Reading an antibody interface with a phage HNH domain protein

A lysine on one of the target's helices sits against three side chains of the starting antibody's third heavy-chain loop, CDR-H3. Around it lie a largely aromatic patch and a loop bearing two glutamates. The target is an HNH domain-containing protein from an unclassified Caudoviricetes phage, and the binder is an antibody Fv.

Target sequence: MKMEAIKIETLEEYFIVRNRGIEPLFHYNELELDHDLRIELQNKMFSNYLFGEEDIQAANNRFFRFVWDHKSHYCEECLKPLGDQFAAIYCSHILSRGAYPDMAHDPRNINLLCPACHAEWENGIRSRMLIYPKNKKIIYKLKKEYGKF

Starting design: VH: QVQLVQSGAEVKKPGSSVKVSCKASGGTFSNFAISWVRQAPGQGLEWMGGIIPYEGTTNYAQKFQGRVTITADESTSTAYMELSSLRSEDTAVYYCAREHAVYDPFVPFSTGFIVIWGQGTTVTVSS VL: QSALTQPASVSASPGQSITISCTGTSSDIGNNDSVSWYQQHPGKAPKLLIFDVSFRLSGVSHRFSGSKSGNTASLTISGLQAEDEADYYCASLGSNDIFVFGTGTKVTVL

Predicted structure:
């Protein structure tokens, strides 16, 4: 069978292709998205320029909305429904925006969590949370990719 | 508290089919992988297959491929397992079980494990 | 898909420690941290003890611990108690989302 790398030009295309519903082609051809392209696509998708000015709050809201629109609306920790109404409180940064601002708009860096579980990740004992093993793997991948080692 | 409540015991003849239901109560259904696991008398646990109801994506153990059909109805929060061409060795307790795996398209690597088990449904196949 | 290999039975006296092995392939265990352990008392559904090799579910006694080395995962029960008499199963979830259970181990408290 024909097996060729897939060219990705947008973050939306990137995440759609990596969705579990992808065609058999993607099972044989892993996508590679270098770091610089990832940053450029994130800037293109989220940090703009609506009305001719950079608006960091608007960019953050667009990013959280993008994540919300593409992820299941359940708390990833306690599995309770979050409902259909978006709210920024549900979007929990795995690596904080304050410490890792360059990862602030990487959708891999977001858990959807109810407010209680969001607070537990920020202020509680992370190693007791069910998401912790997966989040450790995400943290390692993000830090390696962003050169924080 | 989320519970999985299964349909009642069944007695079946060889060659027939059985359809076991698994209703999620006290919580949500759609984005959690549901597994079906059976256990013959005095035997170990055997994974049969699973479904992610939101995607409709199913995976089946090779042993059951072609005989098992797993479906889900989001409107009733119910998963179903149908096993056809029943034989006496299909006599077992059938469990539905909920994995702790909320689908994340941005980080698709698997980290699932089974958190909640149904009470089990005894299926007896006798001639 | 071959089941993960566990010893059929293990026994020890109260207060002793036991270790249950679970052996698979590199894709089952060696290169895969999605390994979990379940306890099943007679007539009951299984319950989760350990996930991702070594992480204890909240409420599970610290007497239970998990580890792995190479293609073998291990469950250790220290300070064995009568209520630990049960069947124990490991499981792994592969990258293709196929679950594989171990053959099961009957623990007897003497």
């Amino acid at each position: 069978m024909k097996m060729e790398a897939i060219k990705i030009e947008t973050l939306e295309e990137y995440f759609i292709v990596r969705n579990r519903g992808i065609e058999p082609l993607f099972h044989y051809n892993e996508l590679e998205l270098d770091h610089d392209l990832r940053i450029e696509l994130q800037n293109k998708m989220f940090s703009n320029y609506l009305f001719g000015e950079e608006d960091i709050q608007a960019a953050n809201n667009r990013f959280f909305r993008f994540v919300w629109d593409h992820k299941s609306h359940y708390c990833e920790e306690c599995l309770k429904p979050l409902g259909d109404q978006f709210a920024a409180i549900y979007c929990s940064h795995i690596l904080s925006r304050g410490a890792y601002p360059d990862m602030a708009h990487d959708p891999r860096n977001i858990n959807l969590l109810c407010p209680a579980c969001h607070a537990e990740w920020e202020n509680g004992i992370r190693s007791r949370m069910l998401i912790y093993p997966k989040n450790k793997k995400i943290i390692y991948k993000l830090k390696k990719e962003y050169g924080k080692f | 508290q989320v519970q999985l409540v299964q349909s009642g015991a069944e007695v079946k003849k060889p060659g027939s089919s059985v359809k076991v239901s698994c209703k999620a109560s006290g919580g949500t259904f759609s984005n959690f992988a549901i597994s079906w696991v059976r256990q013959a008398p005095g035997q170990g646990l055997e994974w049969m297959g699973g479904i992610i109801p939101y995607e409709g994506t199913t995976n089946y153990a090779q042993k059951f491929q072609g005989r098992v059909t797993i479906t889900a109805d989001e409107s009733t929060s119910t998963a179903y397992m149908e096993l056809s061409s029943l034989r006496s060795e299909d006599t077992a307790v059938y469990y539905c079980a909920r994995e702790h795996a909320v689908y994340d398209p941005f980080v698709p690597f698997s980290t699932g494990f089974i958190v909640i088990w149904g009470q089990g449904t005894t299926v007896t196949v006798s001639s | 898909q071959s089941a993960l290999t566990q010893p059929a039975s293990v026994s020890a006296s109260p207060g002793q420690s036991i270790t249950i092995s679970c052996t698979g392939t590199s894709s089952d265990i060696g290169n895969n941290d999605s390994v979990s352990w379940y306890q099943q008392h007679p007539g009951k559904a299984p319950k989760l003890l350990i996930f991702d090799v070594s992480f204890r579910l909240s409420g599970v006694s610290h007497r239970f611990s998990g580890s792995k080395s190479g293609n073998t995962a291990s469950l250790t029960i220290s300070g064995l108690q009568a209520e630990d008499e049960a069947d124990y199963y490991c499981a792994s979830l592969g990258s293709n989302d196929i679950f594989v259970f171990g053959t099961g181990t009957k623990v007897t408290v003497l």

All structures and binding effects here come from computation, with none measured in the laboratory. H: and L: mark the binder's heavy and light chains, numbered sequentially, and unprefixed residues are the target's. Each mutant is built from and compared with the working design, the best so far.

What follows from H:Val102 to Ser with L:Asp52 to Leu?

Prediction: The mutant underperforms in silico. In CDR-H3, valine packed against Glu76, which the small serine only grazes. Leucine in CDR-L2 keeps the Pro133 contact but drops a negative charge beside a lysine-rich helix. Either loss could matter.

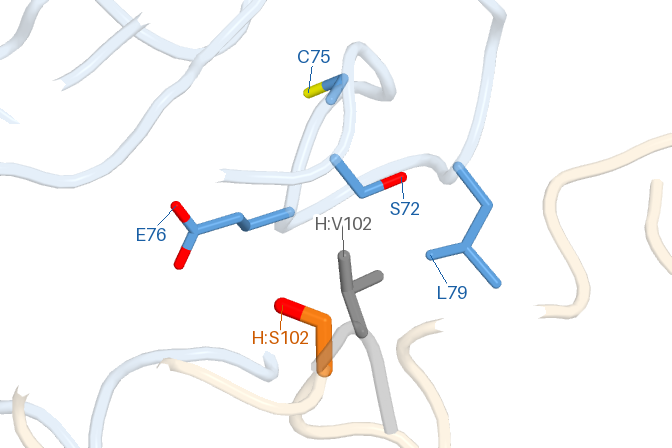
H:Val102 to Ser near target Ser72, Cys75 and Glu76, with the old side chain gray, the new one orange and the target blue. Dashes in these pictures mark polar contacts in a single prediction; the text counts only contacts that most of the models share.

How does H:Tyr103 to Asp with H:Asp104 to Glu fare?

Prediction: Computed binding is much weaker, and no reliable pose emerges. H:Tyr103 only brushed Asn19 and Ser72, while H:Asp104 formed a salt bridge with Lys71, close to Glu76. Adding one acid and lengthening another may worsen repulsion from that glutamate.

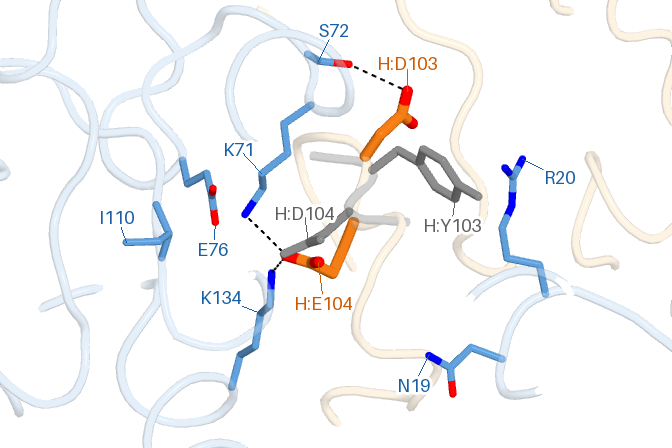
H:Asp104 to Glu and H:Tyr103 to Asp near target Lys71, Ser72 and Glu76.

What if H:Tyr103 to Asp accompanies H:Thr111 to Ile?

Prediction: This is a poorer predicted binder. The aspartate hardly reaches Ser72. H:Ile111 still packs on Lys134 and adds a backbone hydrogen bond to Lys137, but H:Val107 loses its backbone bond to Lys134, and light-chain contacts with Leu130 and Pro133 disappear. A pose survives, so H:Asp103 alone probably does not explain the previous result.

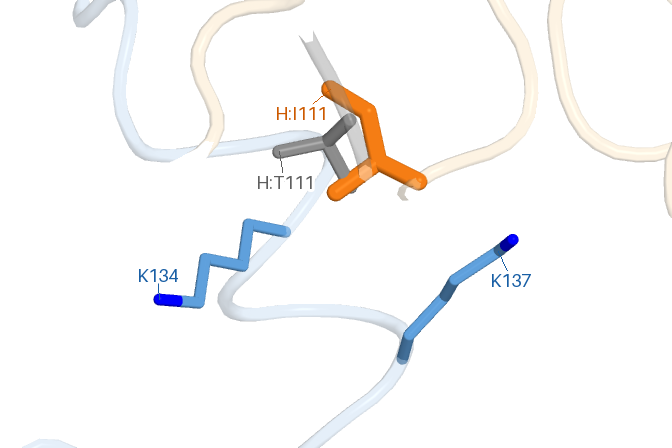
H:Thr111 to Ile beside target Lys134 and Lys137.

What comes of H:Phe32 to Tyr and H:His100 to Arg?

Prediction: The pair is predicted to destabilize the complex. Tyrosine in CDR-H1 still rests on Leu79. Arginine, like histidine, bonds to the backbone of Glu76 and Glu77 and packs on Leu79 and Leu130. However, H:Val107 loses its bond to Lys134 and H:Phe109 its packing there, suggesting a disturbance further along CDR-H3.

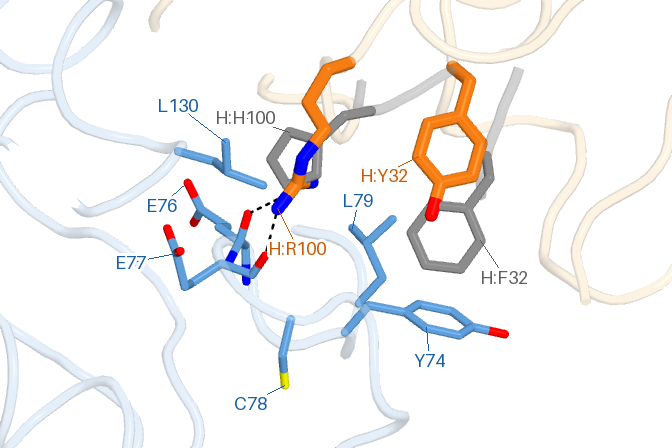
H:His100 to Arg and H:Phe32 to Tyr near target Glu76, Glu77, Leu79 and Leu130.

How about H:Tyr103 to Ser with H:Val107 to Arg?

Prediction: The mutant underperforms badly in silico, with no dependable pose. The tyrosine made little contact, but valine nestled among Arg108, Lys134 and Ile138. A long, positive arginine probably suits that positively charged space poorly.

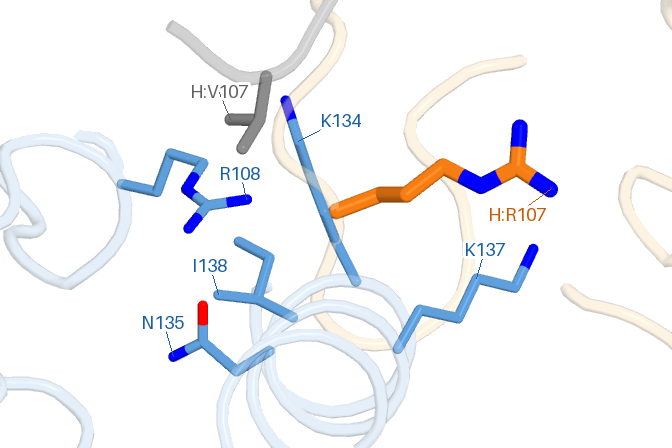
H:Val107 to Arg, overlaid on the working design's pose, near target Arg108, Lys134 and Ile138.

What happens with H:Phe109 to Leu and H:Phe113 to Ile?

Prediction: The mutant outperforms in silico and becomes the working design. Leucine keeps packing on Lys134 and Lys137, whose stems offer hydrocarbon surface, but gives up Ile138. H:Phe113 packed on Leu130, whereas isoleucine only skims it and Pro133. Reduced contact does not explain the gain, though smaller side chains may let CDR-H3 settle more easily.

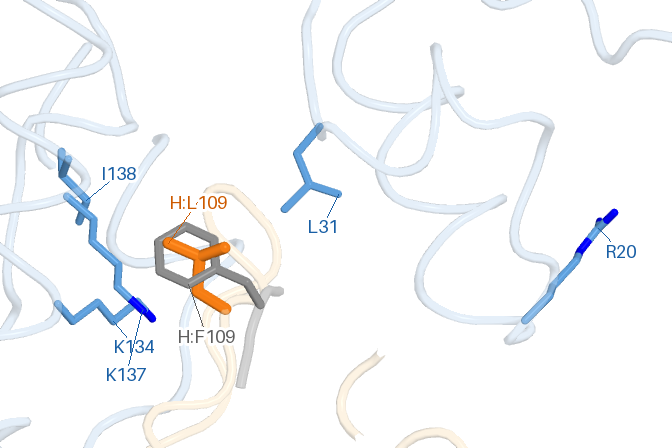
H:Phe109 to Leu near target Lys134, Lys137 and Ile138.

What is the effect of H:Val102 to Gln with L:Phe55 to Tyr?

Prediction: Modelled binding is stronger, and both edits are carried forward. Where valine simply packed on Glu76, glutamine's amide hydrogen-bonds to Ser72 and the backbone of Tyr74 and Cys75. H:Asp104 also gains a salt bridge with Lys134. Tyrosine in CDR-L2 retains the contacts with Ser127 and Tyr132, so the new polar bonds are the likelier explanation.

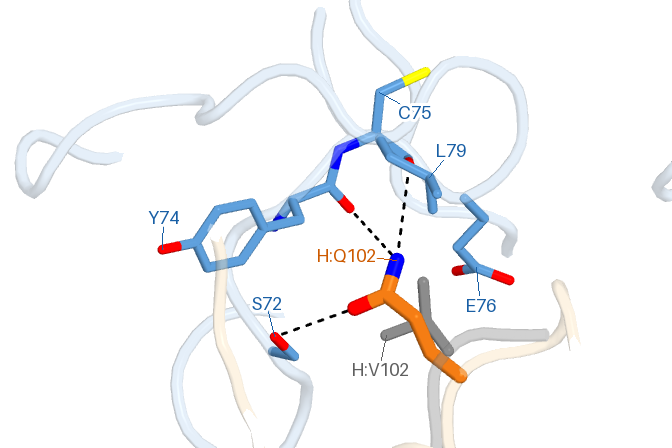
H:Val102 to Gln beside target Ser72, Tyr74, Cys75 and Glu76.

Where do H:Gln102 to Asn and H:Pro108 to Lys lead?

Prediction: This is a far poorer predicted binder. Asparagine, one carbon shorter, loses glutamine's hydrogen bonds and makes a backbone bond to Lys134 instead. Lysine reaches Glu30 for a salt bridge, where proline had no lasting contact, but H:Val107 loses its bond to Lys134. Both glutamine's reach and proline's rigidity may matter.

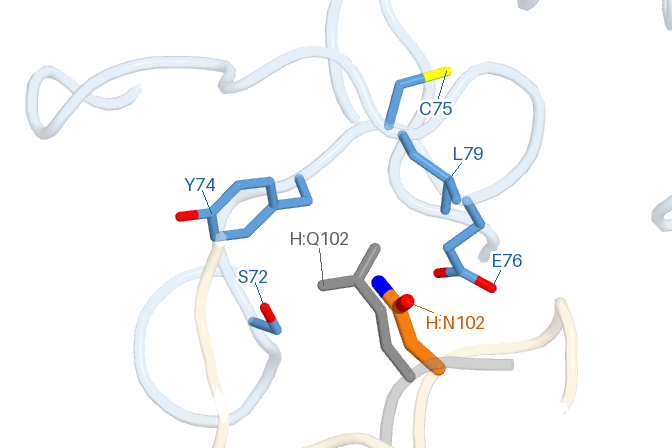
H:Gln102 to Asn near target Ser72, Tyr74 and Cys75.

What about H:His100 to Ile with H:Ser110 to Asn?

Prediction: Computed binding weakens. Isoleucine's side chain cannot hydrogen-bond to the backbone of Glu76 and Glu77, and it keeps only histidine's Leu130 contact. H:Gln102 also loses its bond to Tyr74. H:Asn110 makes a backbone bond to Lys137, which serine scarcely touched, but this apparently does not compensate.

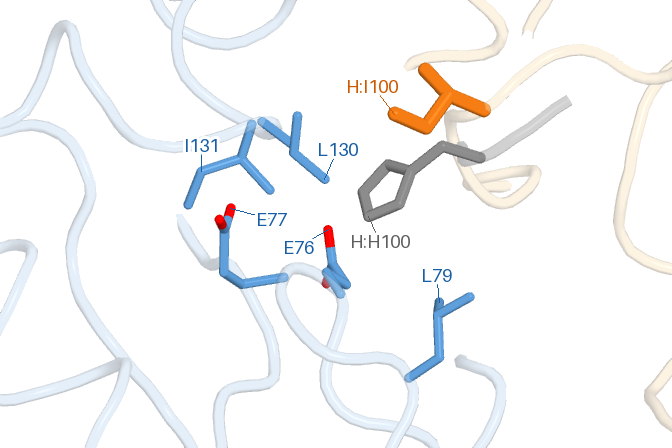
H:His100 to Ile near target Glu76, Glu77, Leu79 and Leu130.

How do H:Pro108 to Leu and L:Asp52 to Phe perform?

Prediction: They are expected to destabilize the complex severely. Phenylalanine still meets Pro133 but forfeits the salt bridge that L:Asp52 makes with Lys136 in the working design. Leucine, like proline, has no persistent target contact. The bonds from H:Gln102 to Ser72 and H:Val107 to Lys134 vanish, perhaps because the loop loses proline's constraint.

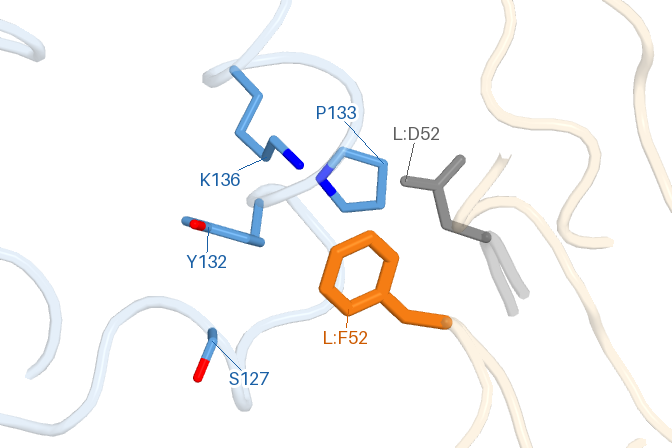
L:Asp52 to Phe beside target Pro133 and Lys136.

What results from H:His100 to Ile with H:Phe106 to Tyr?

Prediction: Modelled binding is far weaker, without a trustworthy pose. H:Phe106 lay among Phe66, His70, Lys71, Pro107 and Arg108. Since H:Ile100 allowed a pose earlier, the added hydroxyl may be hard to accommodate in this pocket, compounding the loss of histidine's bonds.

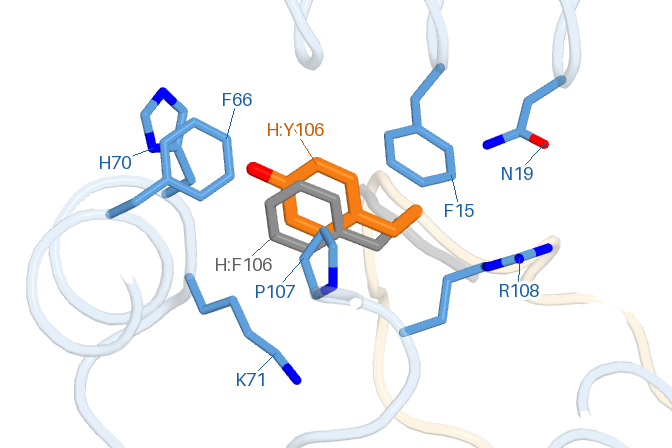
H:Phe106 to Tyr among target Phe66, His70, Lys71, Pro107 and Arg108.

And H:His100 to Ile with H:Pro105 to Phe?

Prediction: The mutant underperforms by a wide margin in silico. Proline only grazed His70 and Lys71, while phenylalanine packs on Phe15, Ile16 and His70 and makes a backbone bond to Asn19. But the pose moves, isoleucine retains only Leu130, and H:Gln102 loses its bonds to Ser72 and Cys75. The new packing seems a poor trade for these polar anchors.

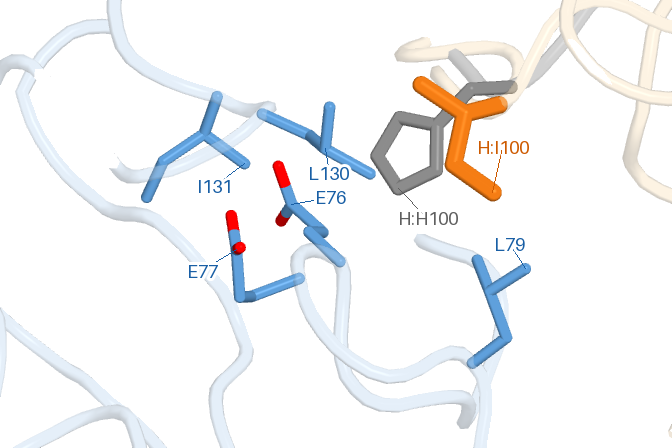
H:His100 to Ile alongside target Glu76, Glu77 and Leu130.

What do H:Glu55 to Leu and H:His100 to Tyr bring?

Prediction: The result is a much poorer predicted binder. Neither residue at H:55, in CDR-H2, holds a target contact. Tyrosine preserves histidine's packing and its bond to the Glu77 backbone, but not the bond to Glu76. H:Asp104 also loses its salt bridge with Lys134, so the larger ring may unsettle the loop.

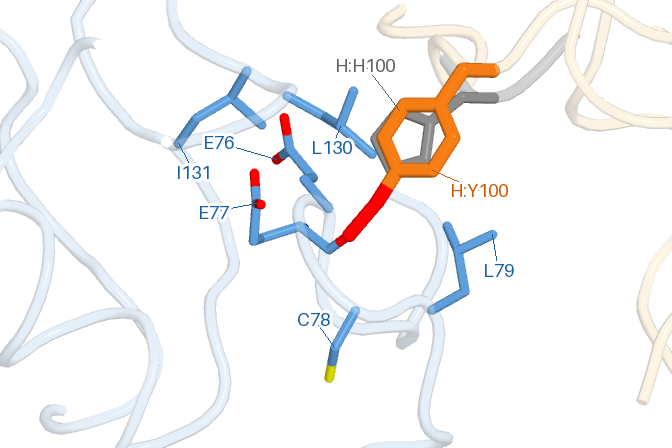
H:His100 to Tyr near target Glu76, Glu77, Leu79 and Leu130.

How does H:Ser110 to Asp with L:Phe51 to Ile compare?

Prediction: Computed binding is weaker. Aspartate, like serine, only brushes Lys137 and forms no salt bridge. The framework phenylalanine covered Met129, Leu130 and Pro133, while isoleucine reaches just Pro133. Lost hydrophobic coverage is the likely cost.

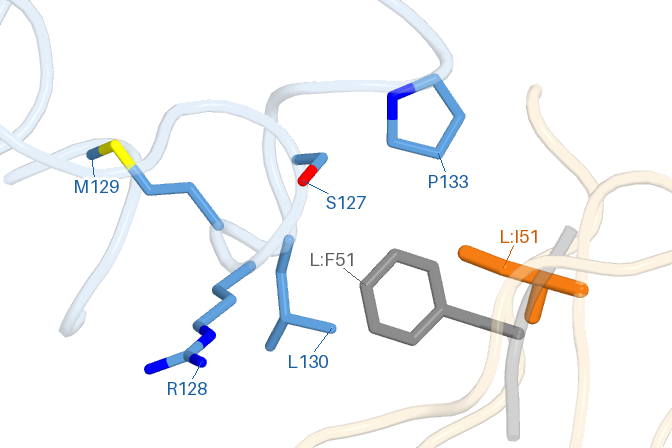
L:Phe51 to Ile beside target Met129, Leu130 and Pro133.

What follows H:Gly27 to Thr and H:Phe106 to Ala?

Prediction: The edits are predicted to destabilize the complex greatly, leaving the pose uncertain. The CDR-H1 glycine hardly touched Tyr74, though its flexibility could matter. Alanine would leave the phenylalanine's pocket mostly empty, the more obvious liability.

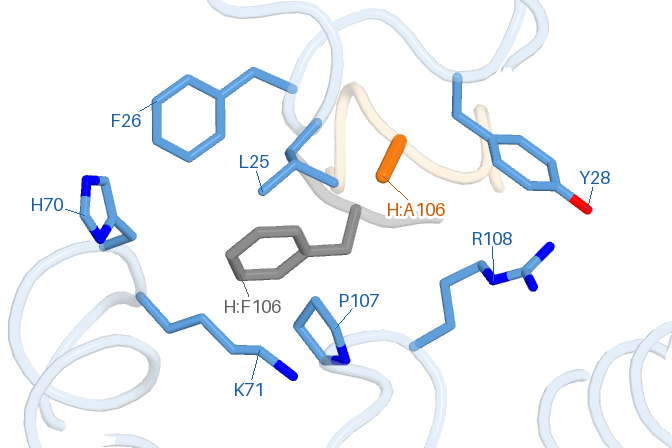
H:Phe106 to Ala, overlaid on the working design's pose, near target His70, Lys71, Pro107 and Arg108.

What happens with L:Leu57 to Lys and L:Gly94 to Ala?

Prediction: This is a better predicted binder, and it becomes the working design. Lysine gives up leucine's packing on Leu130, and neither residue at L:94, in CDR-L3, holds a target contact. H:Gln102 gains packing on Glu76, but the contacts offer no clear explanation.

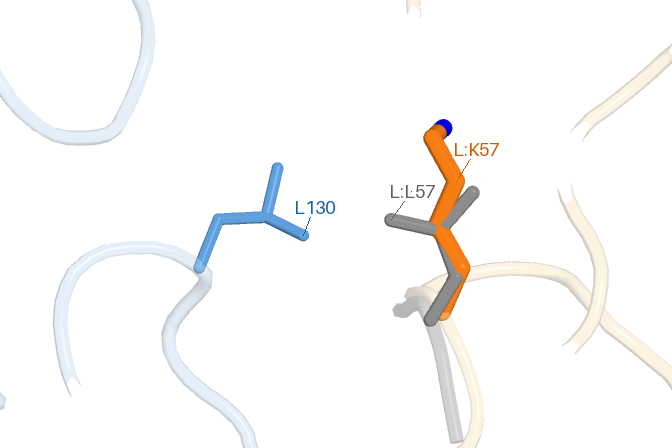
L:Leu57 to Lys near target Leu130.

What comes of H:Gln102 to Thr with H:Ser110 to Tyr?

Prediction: Modelled binding is much weaker. Threonine only skims Ser72, Glu76 and Leu79, apparently too short to make glutamine's bonds, and H:Asn31 loses its own bond to Ser72. Tyrosine finds no stable contact in place of serine's faint one with Lys137.

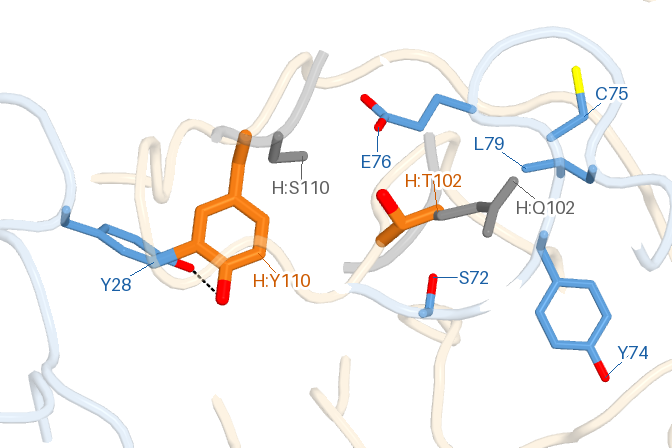
H:Gln102 to Thr and H:Ser110 to Tyr, with target Ser72, Tyr74, Cys75 and Glu76.

The best design overall carries H:Val102 to Gln, H:Phe109 to Leu, H:Phe113 to Ile, L:Phe55 to Tyr, L:Leu57 to Lys and L:Gly94 to Ala. It far outperforms the start in silico, with a confidently modelled interface.

Final design: VH: QVQLVQSGAEVKKPGSSVKVSCKASGGTFSNFAISWVRQAPGQGLEWMGGIIPYEGTTNYAQKFQGRVTITADESTSTAYMELSSLRSEDTAVYYCAREHAQYDPFVPLSTGIIVIWGQGTTVTVSS VL: QSALTQPASVSASPGQSITISCTGTSSDIGNNDSVSWYQQHPGKAPKLLIFDVSYRKSGVSHRFSGSKSGNTASLTISGLQAEDEADYYCASLASNDIFVFGTGTKVTVL

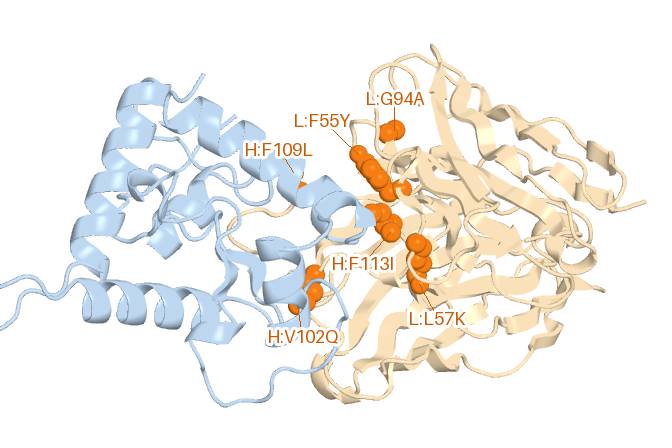
The final complex, with the target pale blue, the binder pale orange and the changed side chains as orange spheres.

Because edits came in pairs, individual preferences remain inferences. The predictions favor a CDR-H3 that grips the target's loop from Ser72 to Glu77 through histidine at H:100 and a long amide, glutamine, at H:102. They favor aspartate at H:104 between Lys71 and Lys134, phenylalanine at H:106 in the pocket by Phe66 and His70, and modest aliphatic side chains at H:107 and H:109 along the Lys134 helix. On the light chain, they favor aromatic rings at L:51 over Met129, Leu130 and Pro133 and at L:55 against Tyr132, with an acid at L:52 for Lys136.

They argue against shortening H:102, replacing H:His100 or H:Phe106, putting a positive charge at H:107, or removing the prolines at H:105 and H:108. New contacts are best avoided when they cost the hydrogen bonds to the Ser72 loop or the backbone bond from H:Val107 to Lys134.